Biochemist: The target is surfactin synthase subunit 3: MIQQKINQIWGRALKLEDISDDDDFFALGGHSLIMATVQTAIHDEIGIEIPMDELFRHPTVRSISAYAESRLAVS

The starting binder is a nanobody, numbered sequentially along its chain: EVQLVESGGGLVQPGGSLTLSCAASGSDSTFIFMAWYRQAPGKKRELVAEINRSGRKVYMDSVKGRFTISRDNAKNSVYLQMNSLRAEDTAVYYCAALEYLSEGGYGFHWGQGTLVTVSS

Backbone model:
Amino acid sequence: MIQQKINQIWGRALKLEDISDDDDFFALGGHSLIMATVQTAIHDEIGIEIPMDELFRHPTVRSISAYAESRLAVS
Amino acid sequence: EVQLVESGGGLVQPGGSLTLSCAASGSDSTFIFMAWYRQAPGKKRELVAEINRSGRKVYMDSVKGRFTISRDNAKNSVYLQMNSLRAEDTAVYYCAALEYLSEGGYGFHWGQGTLVTVSS
Repeated sequence: MIQQKINQIWGRALKLEDISDDDDFFALGGHSLIMATVQTAIHDEIGIEIPMDELFRHPTVRSISAYAESRLAVS
Repeated sequence: EVQLVESGGGLVQPGGSLTLSCAASGSDSTFIFMAWYRQAPGKKRELVAEINRSGRKVYMDSVKGRFTISRDNAKNSVYLQMNSLRAEDTAVYYCAALEYLSEGGYGFHWGQGTLVTVSS
């Protein structure tokens, strides 16, 4: 499941356990360097290149997973 | 509507210095962060530095100790002091800013870019 994989990627990048899919990236201590790590991991593990601006526009695991699924359905 | 306008790019010799500036207009509030990205030919756009609302700074490893980001919240402006420039720093540099939207959610904005060329 894409959402489960993205949750795991956030947990590794933020060094946090038990992240909710509705937690806000910045409230968890995220910043642009951590998000760049997330971008790379999504590409490497899921095969999707998500632009940085779209990652910031969808700053929860749930919202970015929905975006990623929509990209797979179109491509 | 938010507009970001960069300035300060140009041609400089290796070891030289440049200061990039970016002024934002059209926002009702202080941005969550402002940042500099760069894109070299044939490469994807990469983060250079970020400064958040409280002044916390982060840098990519290859520019630490050479580049300094700073911010003037009253002017909604961000600056990048680039010292000890190298050929690998050649790129189009983009200003970026993130804001909360009044209707909820986040707005991410790019500038038009300013070219920095480091060449002997």

How does it sit?

Structural biologist: Binder F33, L98, Y106 and F108 cover a patch around target F26 and F56, with Y106 hydrogen-bonding to target D24. Binder E50 hydrogen-bonds to target S32, while binder L47, R56 and V58 lie along target H31 to L33. Framework Y37 meets target M52, and framework K44 forms a salt bridge with target E49. All these structures and binding outcomes are computed, and none has been measured.

Biochemist: The first design has G104M and F108L. G104 has no steady partner, while F108 lies against target D53, F56 and R57. Does it attach better?

Structural biologist: No, it is predicted to attach less well. M104 only grazes target R57. L108 keeps just target F56, losing a backbone hydrogen bond to target R57, and binder Y37 leaves target M52. Reduced packing may be the cost.

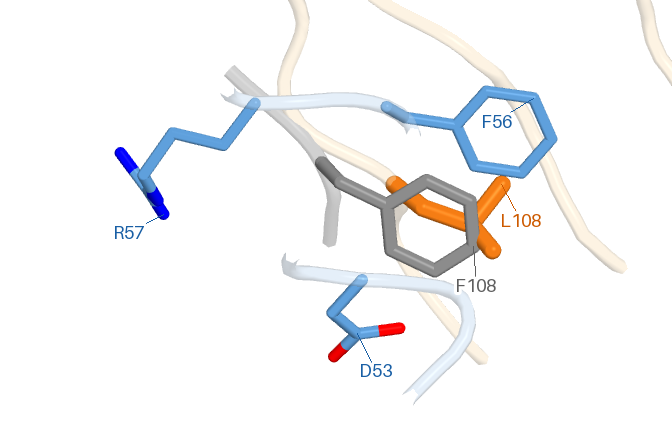
F108L beside target D53, F56 and R57, with the old side chain gray, the new one orange and target residues blue. Throughout, dashed lines are the polar contacts of just the one model drawn; only those that persist from model to model count as bonds in the text.

Biochemist: Are those two mutations plus I32F and S102A bad news? Neither I32 nor S102 steadily touches the target.

Structural biologist: No, good news: predicted binding rises, and this becomes the template, the design we build on. F32 packs against target F26, L108 meets target D53 and F56, and binder Y106 gains backbone hydrogen bonds with target F56 and R57. The added pair makes the difference, probably through F32's aromatic contact, since A102 finds no partner.

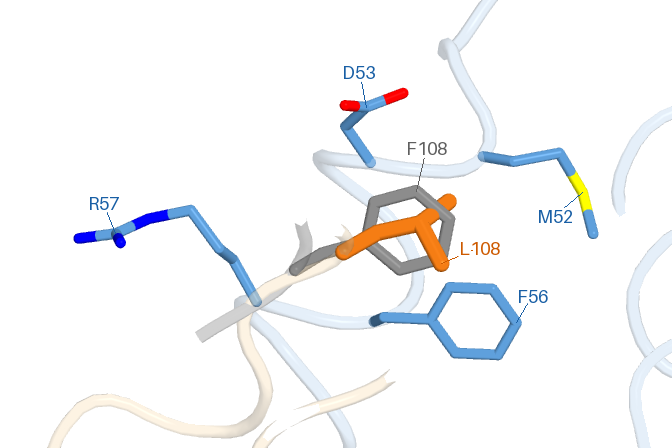
F108L with target M52, D53, F56 and R57.

Biochemist: Besides its hydrogen bonds, Y106 rests against target D24, F26, F56 and P59. Does Y106V change the binder's hold?

Structural biologist: Yes, it loses much of its predicted hold, and no reliable pose emerges. Valine presumably cannot replace the broad ring or the hydroxyl.

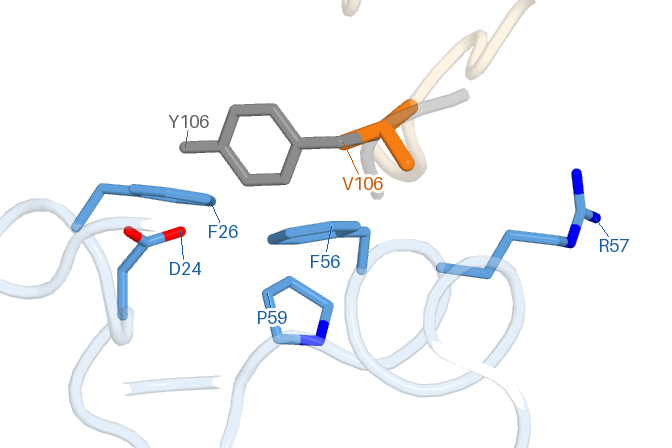
Y106V overlaid on the template's pose, with target D24, F26, F56, R57 and P59.

Biochemist: Take F31L, E103P, M104N and G105D. F31 and E103 lack steady contacts, M104 grazes target R57, and G105 skims target F56, R57 and P59. Does this match, exceed or fall short of the template?

Structural biologist: Its modelled binding falls short. N104 brushes target D24, R57, P59 and T60, the other three lack partners, and binder Y106 loses both backbone bonds. The loop may shift, but no single mutation can be blamed.

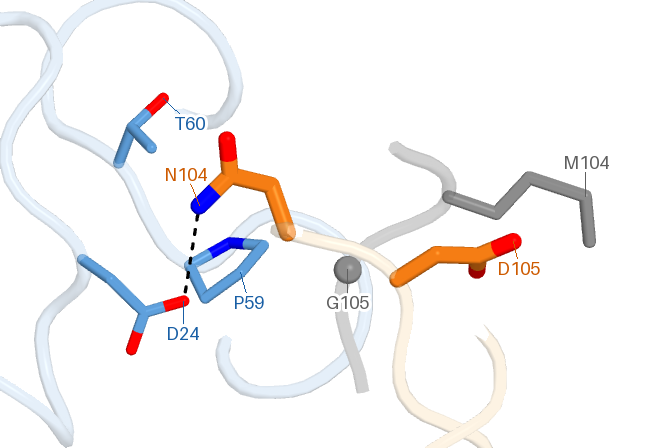
M104N and G105D near target D24, P59 and T60, with the old binder overlaid on the new pose.

Biochemist: Would M104H alone, changing that light touch on target R57, be an upgrade?

Structural biologist: More of a wash in predicted binding, so methionine stays. Histidine grazes the same residue, suggesting that neither contributes much here.

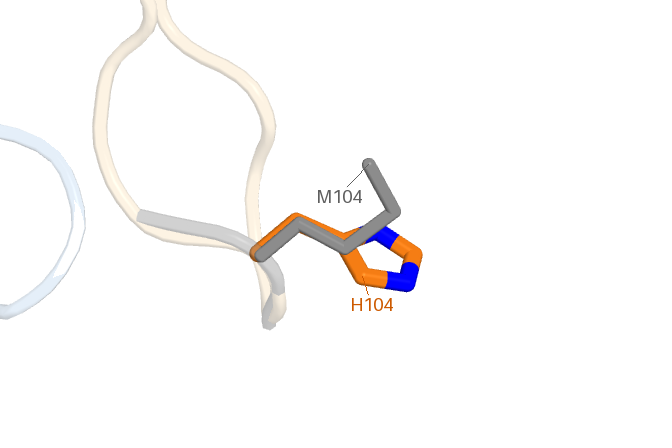
M104H, with no target residue close enough to draw.

Biochemist: Is a design with M104N and G105E worse at binding? Both old residues only skim the surface around target R57.

Structural biologist: Yes, it is predicted to be far worse. N104 makes its light contacts again, and E105 has no steady partner. Binder F33 loses target F26, and binder Y106 loses target F56, so disturbed aromatic packing may be responsible.

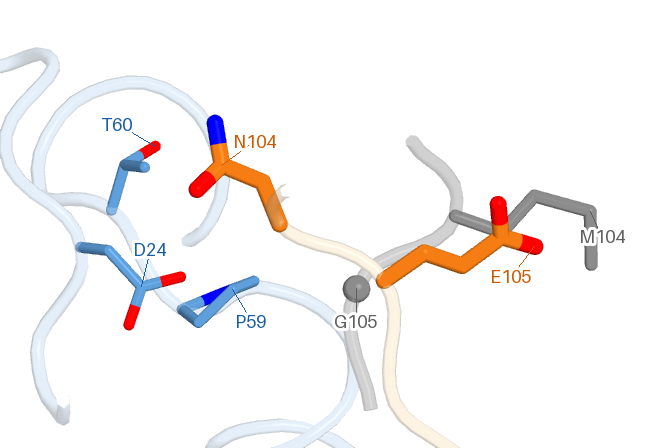
M104N and G105E near target D24, P59 and T60, with the old binder overlaid on the new pose.

Biochemist: Next come F32V, S54A, G55D and G105H. F32 sits against target F26, G105 touches lightly, and S54 and G55 lack partners. Does it attach better?

Structural biologist: No, it is expected to attach less well. None of the new residues makes steady contact, and binder Y106 loses its backbone bonds, though binder M104 gains target D24. Valine may be too short to reach target F26, but its effect isn't isolated.

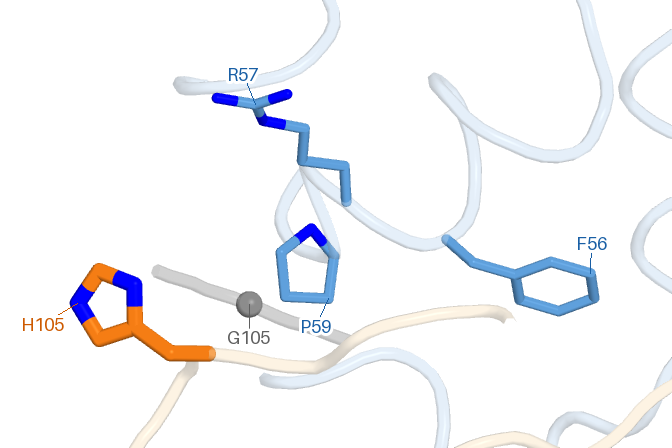
G105H with target F56, R57 and P59.

Biochemist: Are F32K and M104H bad news, at the contacts with target F26 and, faintly, R57?

Structural biologist: Neutral news for predicted binding, so the template stands. H104 has no steady partner, but K32 still lies against target F26. Lysine's long hydrocarbon stem probably substitutes for the ring.

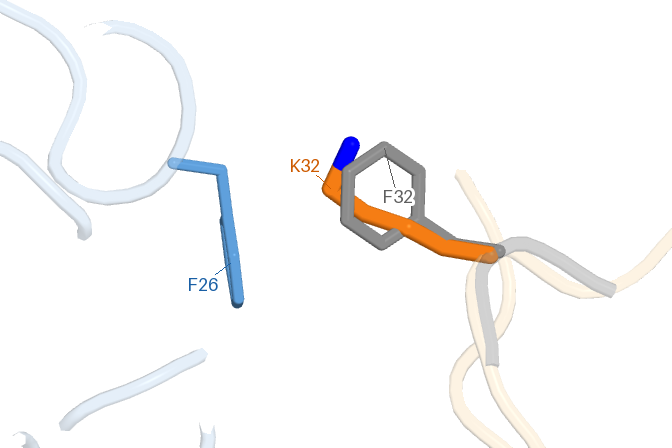
F32K with target F26.

Biochemist: Do D28V, M104H, G105E and Y106R alter the hold? D28 has no partner, M104 and G105 touch lightly, and Y106 spans target D24, F26, F56 and P59.

Structural biologist: Yes, the computed hold weakens sharply, with no dependable pose to inspect. Losing tyrosine is a plausible cause, given Y106V, though four residues change together.

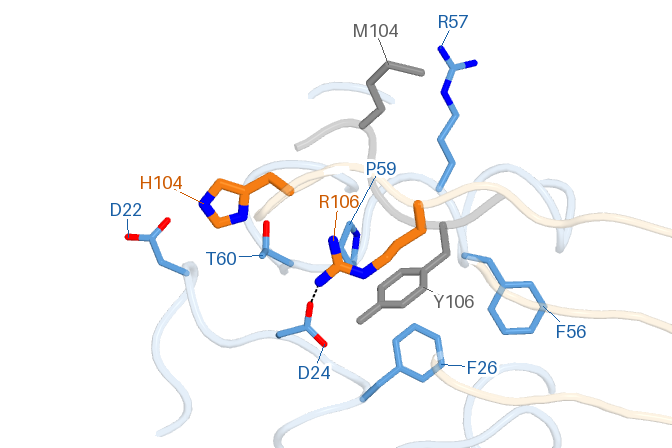
Y106R and M104H amid target residues including D22, D24, F26 and P59.

Biochemist: Consider F33Y, V58S, L101N and Y106G. F33 touches target F26 and F56, V58 touches target H31 and L33, L101 has no partner, and Y106 has its broad footprint. Is binding retained?

Structural biologist: It is predicted to fall far short, and the binder cannot be placed with confidence. Glycine and serine remove packing surface at two separate patches, which may compound the loss.

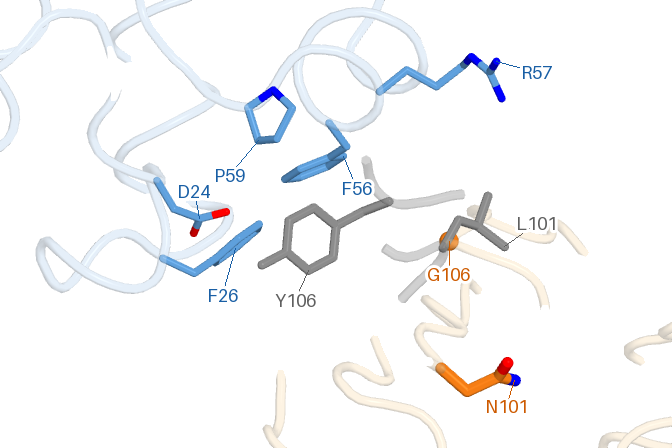
Y106G and L101N overlaid on the template's pose, with target D24, F26, F56, R57 and P59.

Biochemist: Would G105T with G107E be an upgrade? G105 skims target F56, R57 and P59, while G107 has no steady contact.

Structural biologist: Yes, a predicted upgrade, and both join the template. Neither new residue steadily touches the target, but binder M104 now packs against target D24, and binder W110 against target D53. Binder Y106 gives up its backbone bonds and its packing with target F56, so those appear dispensable. Replacing two flexible glycines may favor a useful loop shape.

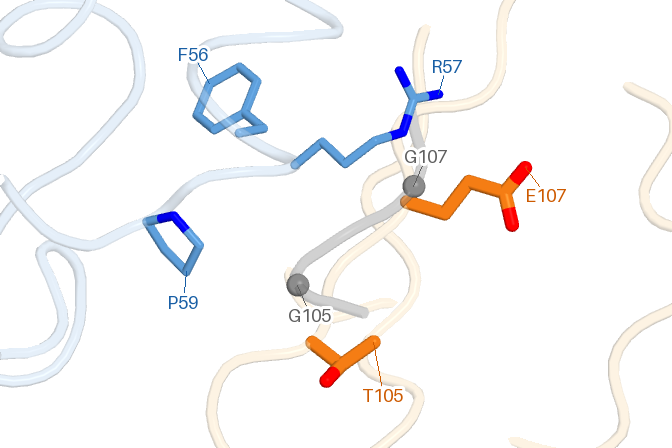
G105T and G107E with target F56, R57 and P59.

Biochemist: Is a design with F33R, E50Y, L98I and Y106V worse? F33 and L98 cover target F26 and F56, E50 bonds to target S32, and Y106 meets target D24, F26 and P59.

Structural biologist: Yes, predicted binding is far worse, without a trustworthy pose. Hydrophobic packing and hydrogen bonding probably both suffer, but their shares cannot be separated.

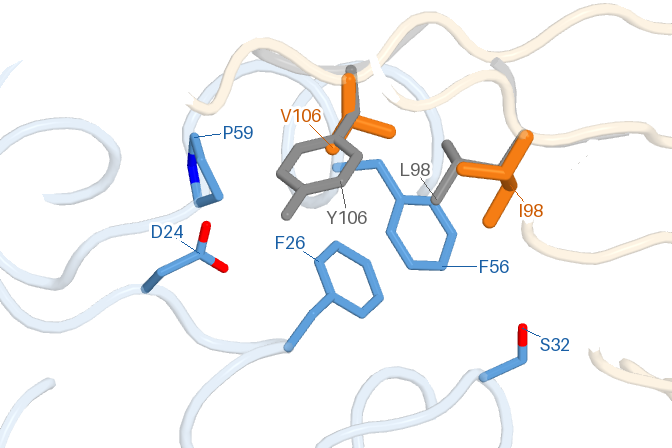
Y106V and L98I overlaid on the template's pose, with target D24, F26, S32, F56 and P59.

Biochemist: Does it attach better with F31I, F32R, M104H and Y106R? F31 has no partner, F32 meets target F26, and M104 and Y106 share target D24.

Structural biologist: No, it is predicted to attach far less well, and its placement is uncertain. Since F32K with M104H is tolerated in the earlier template, suspicion falls mainly on Y106R.

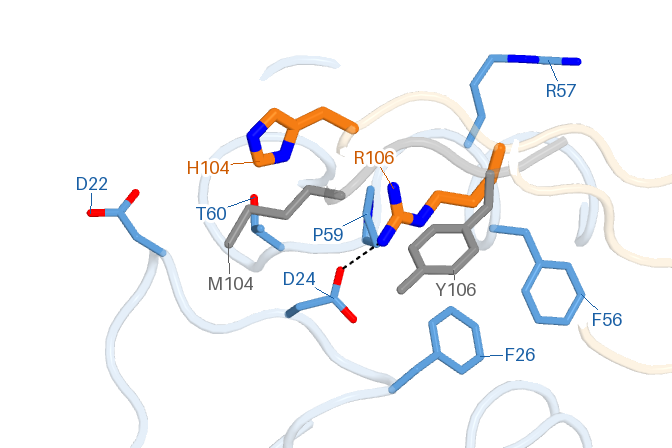
Y106R and M104H amid target residues including D24, F26, F56 and P59.

Biochemist: Binder Y59 just brushes target L33. Is Y59R bad news?

Structural biologist: Yes, predicted binding suffers. Arginine brushes the same residue, so the contacts don't explain the drop.

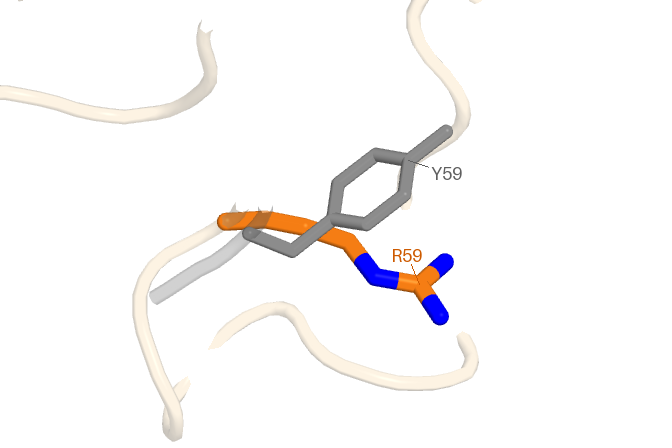
Y59R, with no target residue close enough to draw.

Biochemist: Do Y106S and L108I change the hold? Y106 covers target D24, F26 and P59, and L108 covers target M52, D53 and F56.

Structural biologist: Yes, the modelled hold is much weaker. S106 hydrogen-bonds to the backbone of target F56 but loses tyrosine's contacts, and I108 misses target M52. Binder R56 gains a hydrogen bond to the backbone of target G29, while binder E50 loses packing with target S32. The new bonds apparently cannot repay the lost contacts.

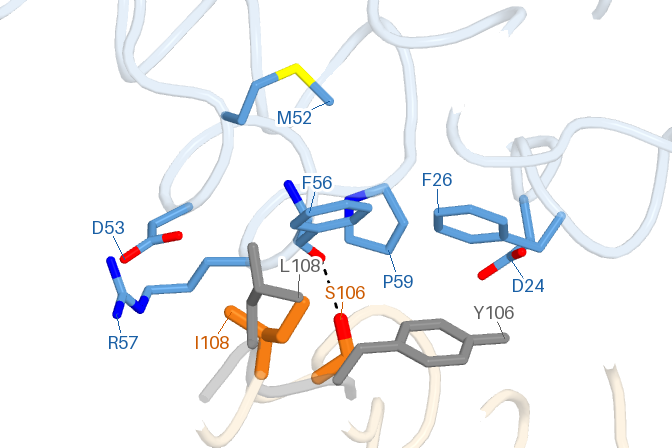
Y106S and L108I amid target residues including D24, F26, M52 and F56.

Biochemist: Y100 makes no steady contact. Does Y100R match, exceed or fall short of the template?

Structural biologist: It exceeds it in predicted binding and is carried forward. R100 has no steady partner either, so contacts offer no explanation. A positive charge might suit this acidic target at a distance, but that is conjecture.

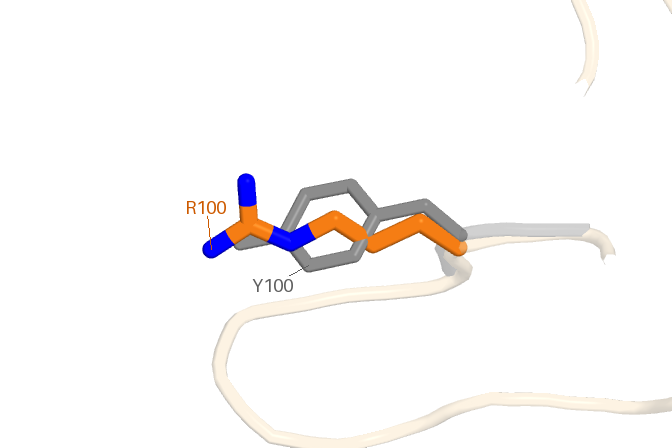
Y100R, with no target residue close enough to draw.

Biochemist: Would L98M with Y106D be an upgrade? L98 lies against target F26 and F56, and Y106 against target D24, F26 and P59.

Structural biologist: No, a large predicted downgrade, with no reliable pose. Aspartate lacks the ring and may repel target D24, while methionine's part is unresolved.

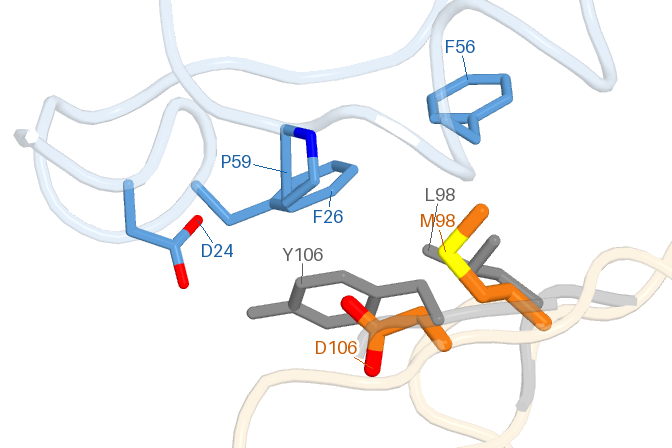
Y106D and L98M overlaid on the template's pose, with target D24, F26, F56 and P59.

Biochemist: Is Y106K alone, replacing that same tyrosine against target D24, F26 and P59, worse at binding?

Structural biologist: Yes, it is predicted to be far worse. Lysine forms a salt bridge with target D24 and touches target F26, but misses target P59. Binder M104 also loses target D24, and binder L108 loses target M52. Charge pairing seems a poor substitute for tyrosine's shape.

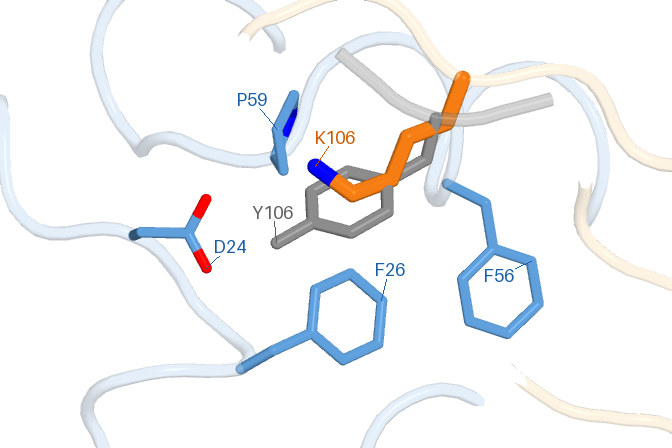
Y106K with target D24, F26, F56 and P59.

Biochemist: Which design comes out best?

Structural biologist: The one carrying I32F, Y100R, S102A, G104M, G105T, G107E and F108L, with a confidently modelled interface and far better predicted binding than the start: EVQLVESGGGLVQPGGSLTLSCAASGSDSTFFFMAWYRQAPGKKRELVAEINRSGRKVYMDSVKGRFTISRDNAKNSVYLQMNSLRAEDTAVYYCAALERLAEMTYELHWGQGTLVTVSS

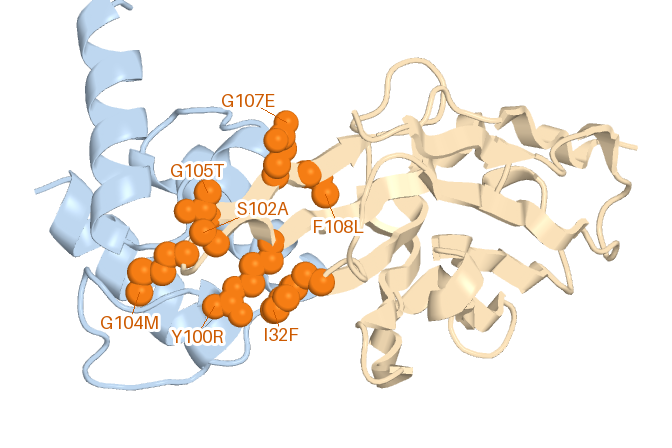
The final complex, with the target pale blue, the binder pale orange and side chains that differ from the start as orange spheres.

Biochemist: So what does this target want from a binder?

Structural biologist: The predictions favor hydrophobic cover over target F26 and F56, supplied by binder F32, F33, L98 and L108. Binder position 32 seems to need reach, from a ring or a long chain. Above all they favor tyrosine at binder 106, packing against target F26 and P59 while hydrogen-bonding to target D24.

Around that core, binder E50 and W110 hydrogen-bond to target S32 and D53 respectively, binder M104 meets target D24, and nonpolar binder L47 and V58 cover target H31 to L33. The predictions also favor binder T105 and E107 as a pair, and binder R100, although none makes steady contact. They argue against arginine at binder 59, against pairing binder N104 with an acidic 105, and most strongly against small or charged replacements for binder Y106.